# A nanobody against an O-methyltransferase dimerisation domain

Our target is a protein from Okeania containing a plant O-methyltransferase dimerisation domain, and the sequence here may be just one domain of it. The site is a loop with two acidic residues, flanked by a helix and a stretch of strand.

Target: MPSPTTLLEAIRGYRISQCIYIAAKLGIADLLKDGEQHSDALASATNTNKDAIYRLLRALASVGIFAETQPHYFQLTPLAAYLQSDVPNCSIKLIQSVT

Starting nanobody: QVQLVESGGGLVQAGGSLRLSCTASGRTSSISSMAWFRQAPGKEREFLATVMWSNGKAYYMDSVKGRFTISRDKGKNTVYLQMDSLKPEDTAVYYCTAPMRGYPGGTYWGQGTQVTVSS

A model of the two together, with the target as the first chain:
């Protein structure tokens, strides 16, 4: 039987995977590929609610895909940007491909 | 380093139009997008619109969609904000911005240009 901690980790992993899927469907990685953007700009570009997009961006920042460099400013992390540029089949390319 | 200089602000009657310009200088080959923000007295800076440098795609906040148009001229390293149907609520200092490359990132800001809309 998995421990309560292992079950909670599996539930959290599912929710993060949902956030990755949504971000990929919205094309957020393309919008961030060349530098930081304000979350309101991302909401406008994706035609989404600005509070919902901010929560999504914060969730993906918690796992290192994005970074909140200042309040409401997000960019790809160096690792995520490096993997997108130099390594096929990275997590960023998976996000971009789910459209 | 990139320097941004706004121009075209001024006093205008409600219902009028203004066109703001922002010219970038310095290491402009790194510019990937440019944006407009504004700040009214006693309020926080507010995002208005952005334009992507490579393809010219533009995105707008709902509060200005249909009234404001952002565009760019790559040959002049210039972004524009055409503001139509101006309201007194549009009175603010208008700033153009461009993202810095690198990590941690940042944002270049112009000095701002004042727009005043009288009723």
């Amino acid at each position: 039987m998995p421990s309560p901690t292992t079950l909670l980790e599996a539930i959290r992993g599912y929710r993060i995977s949902q956030c990755i899927y949504i971000a990929a469907k919205l094309g957020i990685a393309d919008l961030l590929k060349d530098g930081e953007q304000h979350s309101d700009a991302l909401a406008s570009a994706t035609n989404t609610n600005k509070d919902a997009i901010y929560r999504l961006l914060r969730a993906l920042a918690s796992v290192g895909i994005f970074a909140e460099t200042q309040p409401h400013y997000f960019q790809l992390t160096p690792l995520a940007a490096y993997l997108q540029s130099d390594v096929p089949n990275c997590s960023i390319k998976l996000i971009q491909s789910v459209t | 380093q990139v320097q941004l200089v706004e121009s075209g602000g001024g006093l205008v009657q409600a219902g009028g139009s203004l066109r703001l310009s922002c010219t970038a200088s310095g290491r402009t080959s790194s510019i990937s997008s440019m944006a407009w923000f504004r700040q009214a007295p006693g309020k926080e800076r507010e995002f208005l619109a952005t334009v992507m440098w490579s393809n010219g795609k533009a995105y707008y906040m709902d509060s200005v969609k249909g009234r404001f148009t952002i565009s760019r001229d790559k040959g002049k390293n210039t972004v524009y904000l055409q503001m139509d149907s101006l309201k007194p609520e549009d009175t603010a200092v208008y700033y153009c911005t461009a993202p810095m490359r690198g990590y941690p990132g940042g944002t270049y800001w112009g000095q701002g240009t004042q727009v005043t809309v009288s009723s």

Residues are numbered sequentially, without an antibody numbering scheme. Every structure is computed, and every change in binding is a model's assessment of the interface rather than a measurement.

At the start, the nanobody's CDR1 and CDR3 meet the target's loop around Asp34, Glu36 and Gln37, and CDR3 continues to the strand at Gln75. On the framework side, the binder's Phe37 rests against the target's His38, and Phe47 against the helix at the target's Asp40, Ala41 and Ser44.

## CDR3 and the CDR2 flank

Round 1 makes the mutations Gly105→Leu + Gly106→Asn. The backbone of Gly105 hydrogen-bonds to the target's Gln75, while Gly106 only grazes the target's Glu36. Predicted binding is far weaker, and the model finds no reliable pose. Glycine permits backbone angles that other residues resist, so CDR3 may need that freedom at one or both positions. The starting nanobody remains the best design so far.

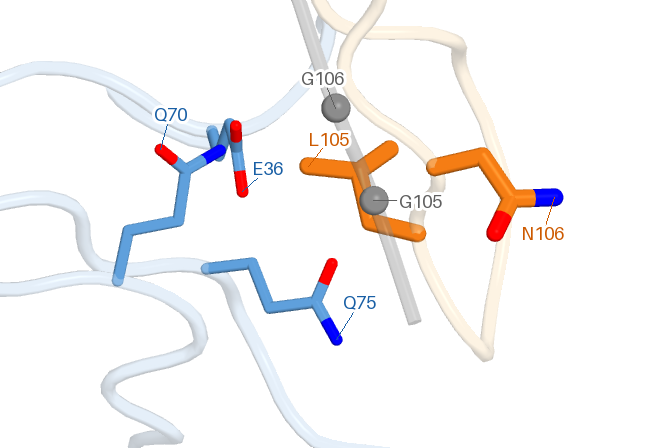
Gly105→Leu + Gly106→Asn near the target's Glu36, Gln70 and Gln75, with old side chains gray, new ones orange and target residues blue. The close-ups each come from a single predicted structure, whose polar contacts are dashed; the text counts only contacts that most of the models share.

In round 2 we have Thr50→Asn + Pro104→Leu. Thr50 has no consistent contact, and Pro104 just brushes the target's Gln75. The variant ranks worse and is set aside. Its placement is uncertain, and the old contacts explain little, though losing proline could loosen CDR3.

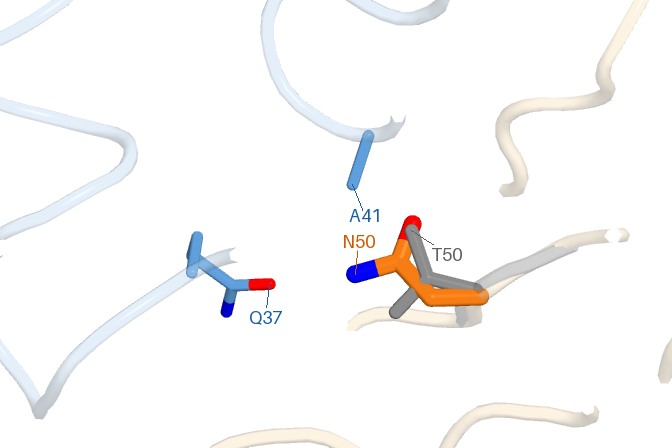
Thr50→Asn, overlaid on the earlier pose, with the target's Gln37 and Ala41.

Round 3 is a single mutation, Arg101→Tyr, at a residue that forms a salt bridge with the target's Asp34. This variant is predicted to bind more weakly, so arginine stays. No dependable pose emerges, but tyrosine lacks a positive charge, and losing the pairing with aspartate is a plausible cause.

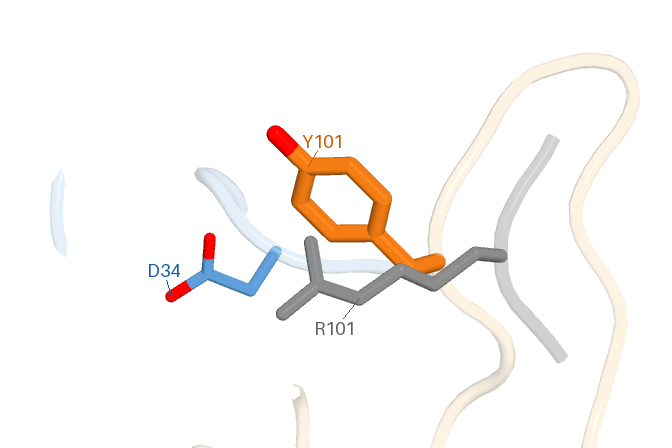
Arg101→Tyr beside the target's Asp34.

Round 4 combines Tyr59→Trp + Pro104→Ser. Tyr59 lies against Ser44 and Ala45 on the target's helix, and Pro104 has its faint contact with the target's Gln75. The modelled interface deteriorates sharply, with no settled pose, and we keep neither mutation. Tryptophan may be too bulky here, although this pair alone cannot tell us.

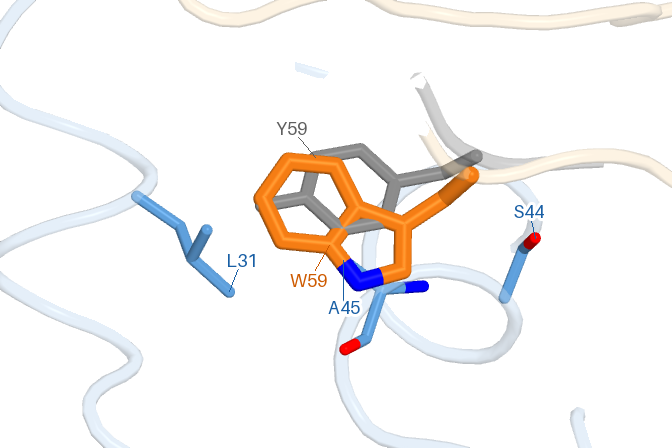
Tyr59→Trp with the target's Leu31, Ser44 and Ala45.

Round 5 brings Arg101→Glu + Tyr103→Leu. Arg101 pairs with the target's Asp34, and the Tyr103 ring rests on the target's Gln75 and Pro78. The variant ranks far worse and is dropped. The model cannot place it with confidence. Glutamate would put a negative charge near aspartate, so repulsion is a reasonable suspect, with leucine's share unknown.

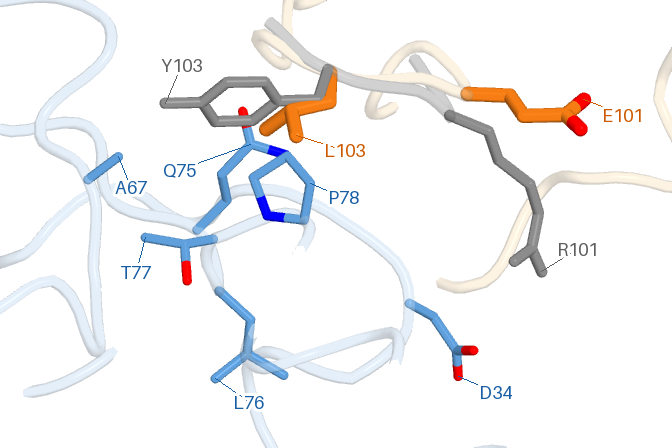
Arg101→Glu + Tyr103→Leu, overlaid on the earlier pose, with target residues including Asp34, Gln75 and Pro78.

## Around the acidic loop and the helix

Round 6 moves to CDR1 with Ser32→Tyr + Ser33→Thr. Ser32 sits against the target's Asp34 and hydrogen-bonds to its backbone, while Ser33 hydrogen-bonds to the target's Gln37. Predicted binding falls steeply, so both serines stay. There is no trustworthy pose to inspect, but both replacements add bulk, which may hold CDR1 away from the loop.

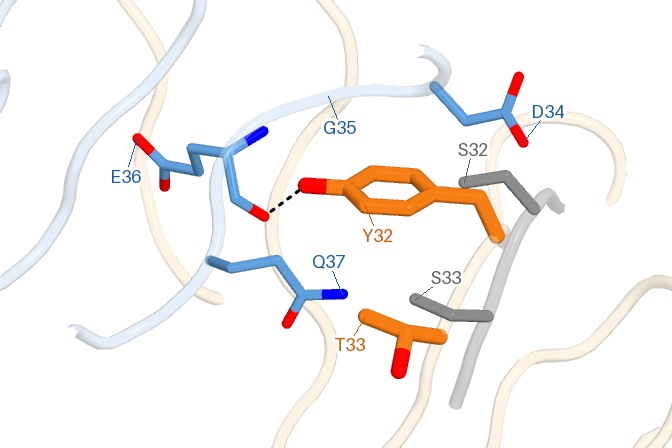
Ser32→Tyr + Ser33→Thr along the target's Asp34, Gly35, Glu36 and Gln37.

Round 7 pairs Tyr59→Trp + Thr107→Val. Tyr59 covers part of the target's helix, and Thr107 hydrogen-bonds to the target's Glu36. The pair is predicted to bind much more weakly and is discarded, with its pose unresolved. Valine has threonine's shape without its hydroxyl, which could matter beside a carboxylate, but tryptophan remains a suspect too.

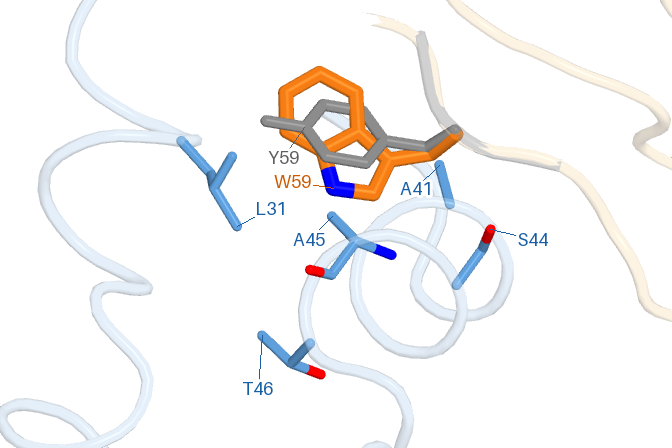
Tyr59→Trp, overlaid on the earlier pose, with target residues including Ala41, Ser44 and Ala45.

For round 8, take Thr50→Glu + Tyr103→Gln. Thr50 makes no lasting contact, whereas Tyr103 leans on the target's Gln75 and Pro78. The ranking is about the same, and the starting design stays in place.

The pose, however, shifts. Glu50 lies against the target's Gln37 and Ala41 and hydrogen-bonds to the backbone of its His38, while Gln103 has no steady partner. The binder's Met52 now meets the target's Asp34, Gly35 and Gln37. Lost are the Ser32 packing, the Ser33 hydrogen bond and the Arg101 salt bridge. Gains and losses seem to cancel.

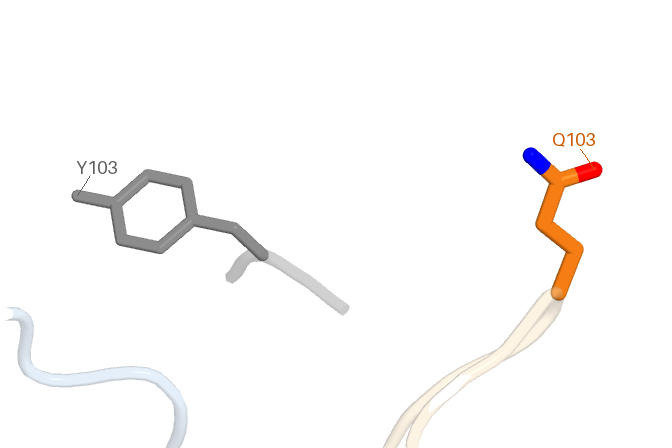
Tyr103→Gln, with the old binder overlaid on the new pose and no target residue near enough to draw.

Round 9 tests Ser32→Val + Thr107→Met. The old residues hydrogen-bond to the target's Asp34 backbone and Glu36, respectively. The modelled interface deteriorates badly, and neither mutation survives. No convincing pose is found. Two hydroxyls give way to hydrophobic groups, probably a poor match for this polar loop, though we cannot separate their effects.

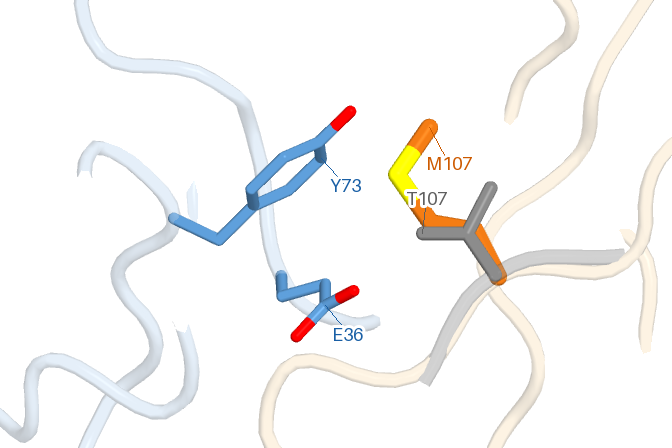
Thr107→Met, overlaid on the earlier pose, with the target's Glu36 and Tyr73.

## CDR3 between the loop and the strand

Round 10 introduces Pro104→Leu + Gly105→Tyr. Both old residues face the target's Gln75, proline with a light touch and glycine with a backbone hydrogen bond. The variant ranks much worse and is left behind. Its position on the target is unclear. As in round 1, a large side chain replaces Gly105 and may distort CDR3, but again a second mutation is present.

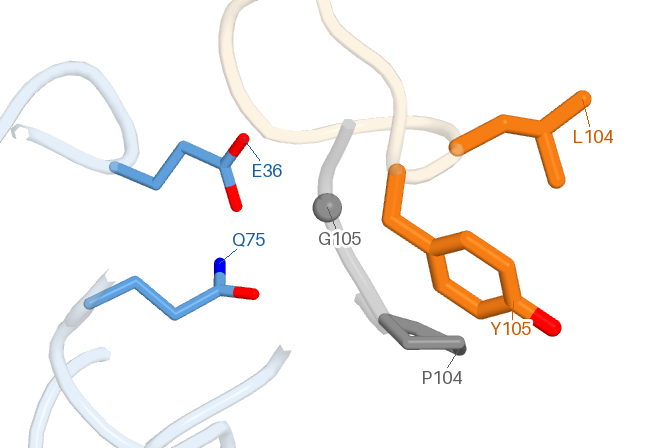
Pro104→Leu + Gly105→Tyr, overlaid on the earlier pose, with the target's Glu36 and Gln75.

Round 11 is Met100→Asn + Arg101→Tyr. Met100 skims the target's Gly35, and Arg101 holds the salt bridge to the target's Asp34. Predicted binding is much weaker, without a credible pose, and the pair is rejected. The drop exceeds that for Tyr101 alone, suggesting that Asn100 adds a cost which methionine's slight contact does not explain.

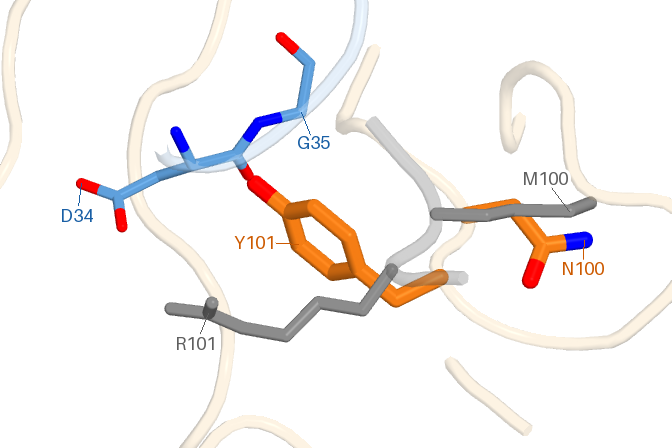
Met100→Asn + Arg101→Tyr, overlaid on the earlier pose, with the target's Asp34 and Gly35.

Round 12 changes only Gly102→Gln, where the binder's backbone hydrogen-bonds to the target's Gln75. Predicted binding is essentially unchanged, and glycine is retained. Gln102 keeps that bond, and the binder's Pro99 gains a contact with the target's Glu36. A backbone bond needs no particular side chain, and this position apparently has room for one.

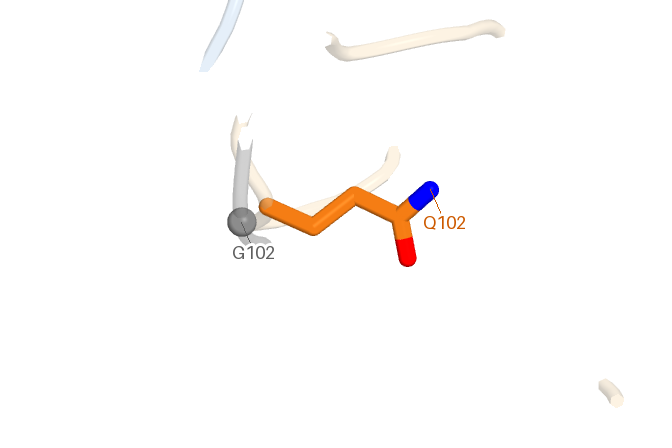
Gly102→Gln, with no target residue close enough to be shown.

Round 13 isolates Pro104→Ser, at the residue that grazes the target's Gln75. It ranks worse, so the starting nanobody is still the best design so far. The pose is uncertain. Serine may give up proline's rigidity without supplying a useful contact in return. The loss is smaller than in round 4, which suggests that Trp59 contributed there.

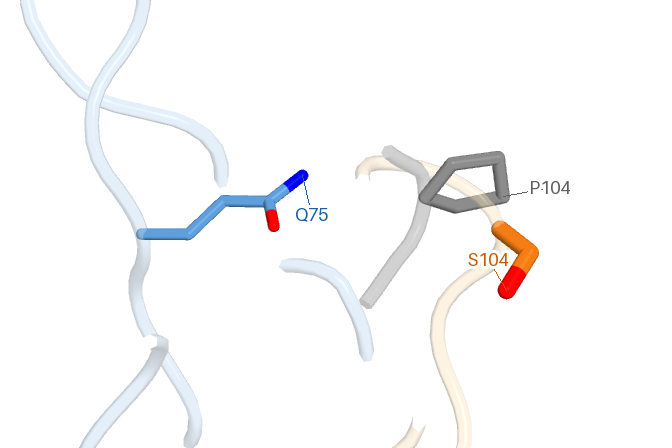
Pro104→Ser next to the target's Gln75.

## CDR2 and the start of CDR3

Round 14 makes Met52→Arg + Pro99→Asn. Met52 only just reaches the target's Leu31, and Pro99 lies against the target's Gly35. The variant is predicted to bind more tightly and becomes the best design so far.

Arg52 forms a salt bridge with the target's Asp34 and hydrogen-bonds to the backbone of its Asp30 and Leu31, despite the like charge of its Lys33 nearby. Asn99 hydrogen-bonds to the target's Gln37. Elsewhere, the binder's Thr50 gains contact with the target's Ala41, while Tyr60 loses a backbone hydrogen bond to the target's Ser44. Arginine's reach and charge seem well suited to this loop, but the gain belongs to the pair.

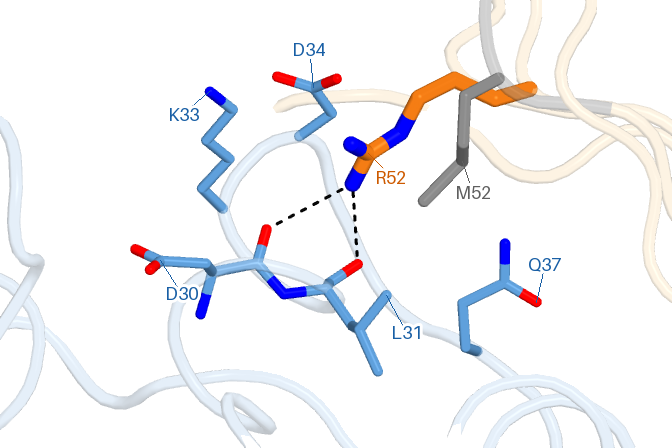
Met52→Arg with the target's Asp30, Leu31, Lys33, Asp34 and Gln37.

On that design, round 15 adds Tyr59→Asn + Arg101→Lys. Tyr59 now rests on the target's Ala45, and Arg101 has only marginal contact with the target's Asp34 and Gly35. The modelled interface improves, and both mutations are carried forward.

Asn59 touches the target's Ser44 as well as Ala45, while Lys101 stays at the edge of its Asp34. Arg52 loses its bond to the target's Asp30 backbone, and Asn99 its bond to the target's Gln37. A smaller residue may fit the helix more comfortably, consistent with the tryptophan rounds, but the contacts do not clearly account for the gain.

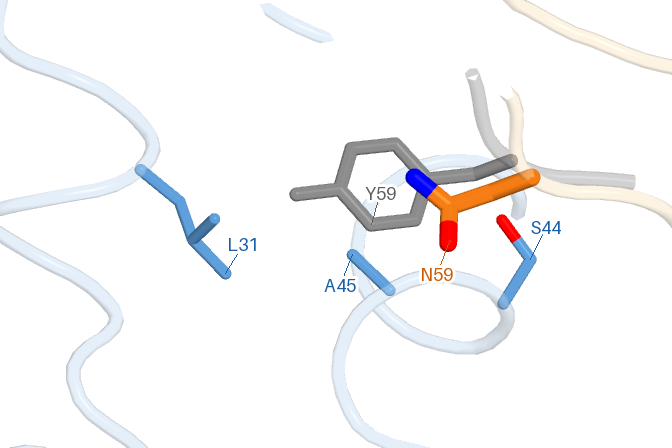
Tyr59→Asn beside the target's Leu31, Ser44 and Ala45.

## The strand edge and CDR1

Round 16 tries Tyr103→Leu + Thr107→Ser. Tyr103 now spans the target's Gln75, Leu76, Thr77 and Pro78. Thr107 bonds to the target's Glu36 through both backbone and side chain, and touches its Tyr73. The ranking holds about level, so we stay with the round 15 design. Leu103 reaches only Gln75 and Leu76 of that stretch, while Ser107 preserves all of threonine's contacts. The hydroxyl probably matters more than the methyl group, and the ring at 103 appears replaceable.

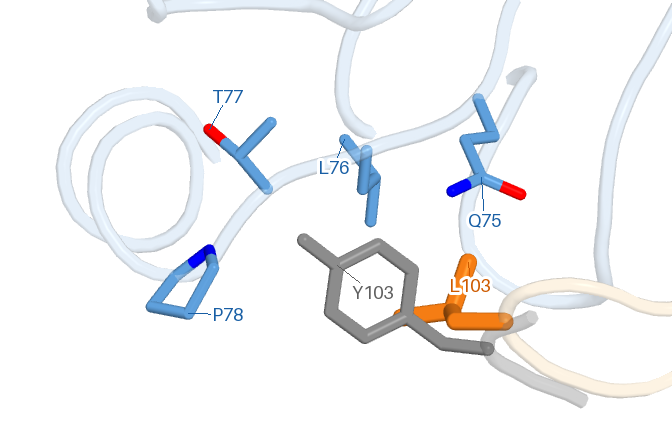
Tyr103→Leu against the target's Gln75, Leu76, Thr77 and Pro78.

Round 17 is Pro104→Asn alone, where proline still has only a glancing contact with the target's Gln75. Predicted binding is stronger, and this becomes the best design so far. Asn104 hydrogen-bonds to that glutamine through both its backbone and its side chain. Its amide may make a connection that serine is too short for and leucine cannot offer, although those were tried in a different background.

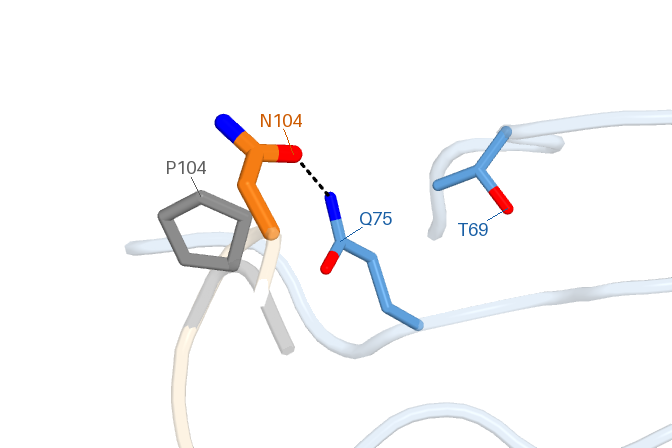
Pro104→Asn with the target's Thr69 and Gln75.

Round 18 returns to CDR1 with Ser32→Arg, where serine nestles against the target's Asp34. The variant is predicted to bind far more weakly, and serine is kept. The model offers no secure pose. Although the charge complements aspartate, size may matter more here, as the pairs containing tyrosine and valine also hint.

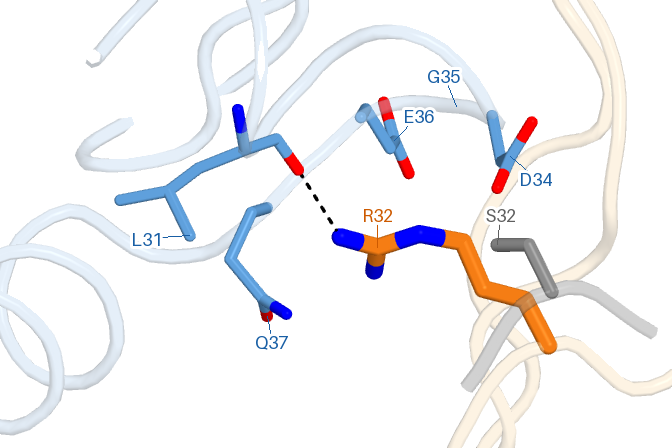
Ser32→Arg with the target's Leu31, Asp34, Gly35, Glu36 and Gln37.

## The interface as a whole

The best design overall comes from round 17 and carries Met52→Arg + Tyr59→Asn + Pro99→Asn + Arg101→Lys + Pro104→Asn. It ranks far better than the start, and its interface is predicted with confidence.

Final nanobody: QVQLVESGGGLVQAGGSLRLSCTASGRTSSISSMAWFRQAPGKEREFLATVRWSNGKANYMDSVKGRFTISRDKGKNTVYLQMDSLKPEDTAVYYCTANMKGYNGGTYWGQGTQVTVSS

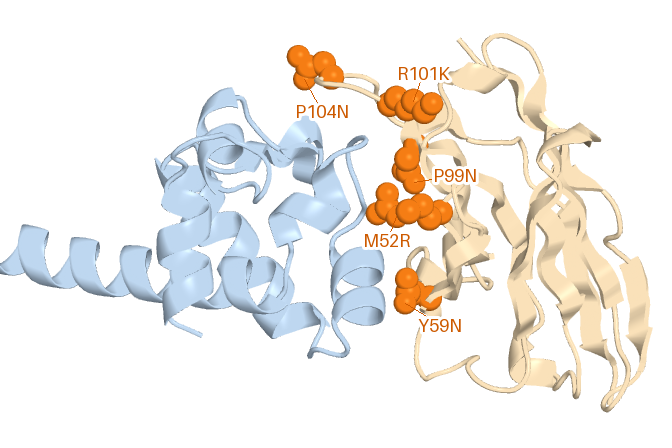
The final complex, with the target pale blue, the binder pale orange and side chains that differ from the start as orange spheres.

So what does this target want? At its acidic loop, the predictions favor carefully placed polar groups. The target's Asp34 takes a salt bridge from Arg52 and, in the final design, a backbone-to-backbone hydrogen bond from Gly102. Small serines at binder positions 32 and 33 meet the target's Asp34 and Gln37, and a hydroxyl at 107, from threonine or serine, suits its Glu36.

At the strand, the predictions favor asparagine at binder position 104, bonding to the target's Gln75, with tyrosine or leucine at 103 lying alongside. Toward the helix, the binder's Phe37 and Phe47, neither of them varied, supply aromatic packing, while the compact Thr50 and Asn59 rest against the target's Ala41, Ser44 and Ala45.

The predictions argue against arginine at binder position 32, and against tyrosine at 101 or serine at 104 in the starting design. On the less certain evidence of paired mutations, they also favor keeping Gly105 and avoiding other larger residues at 32, tryptophan at 59, a negative charge at 101 and purely hydrophobic side chains at 107.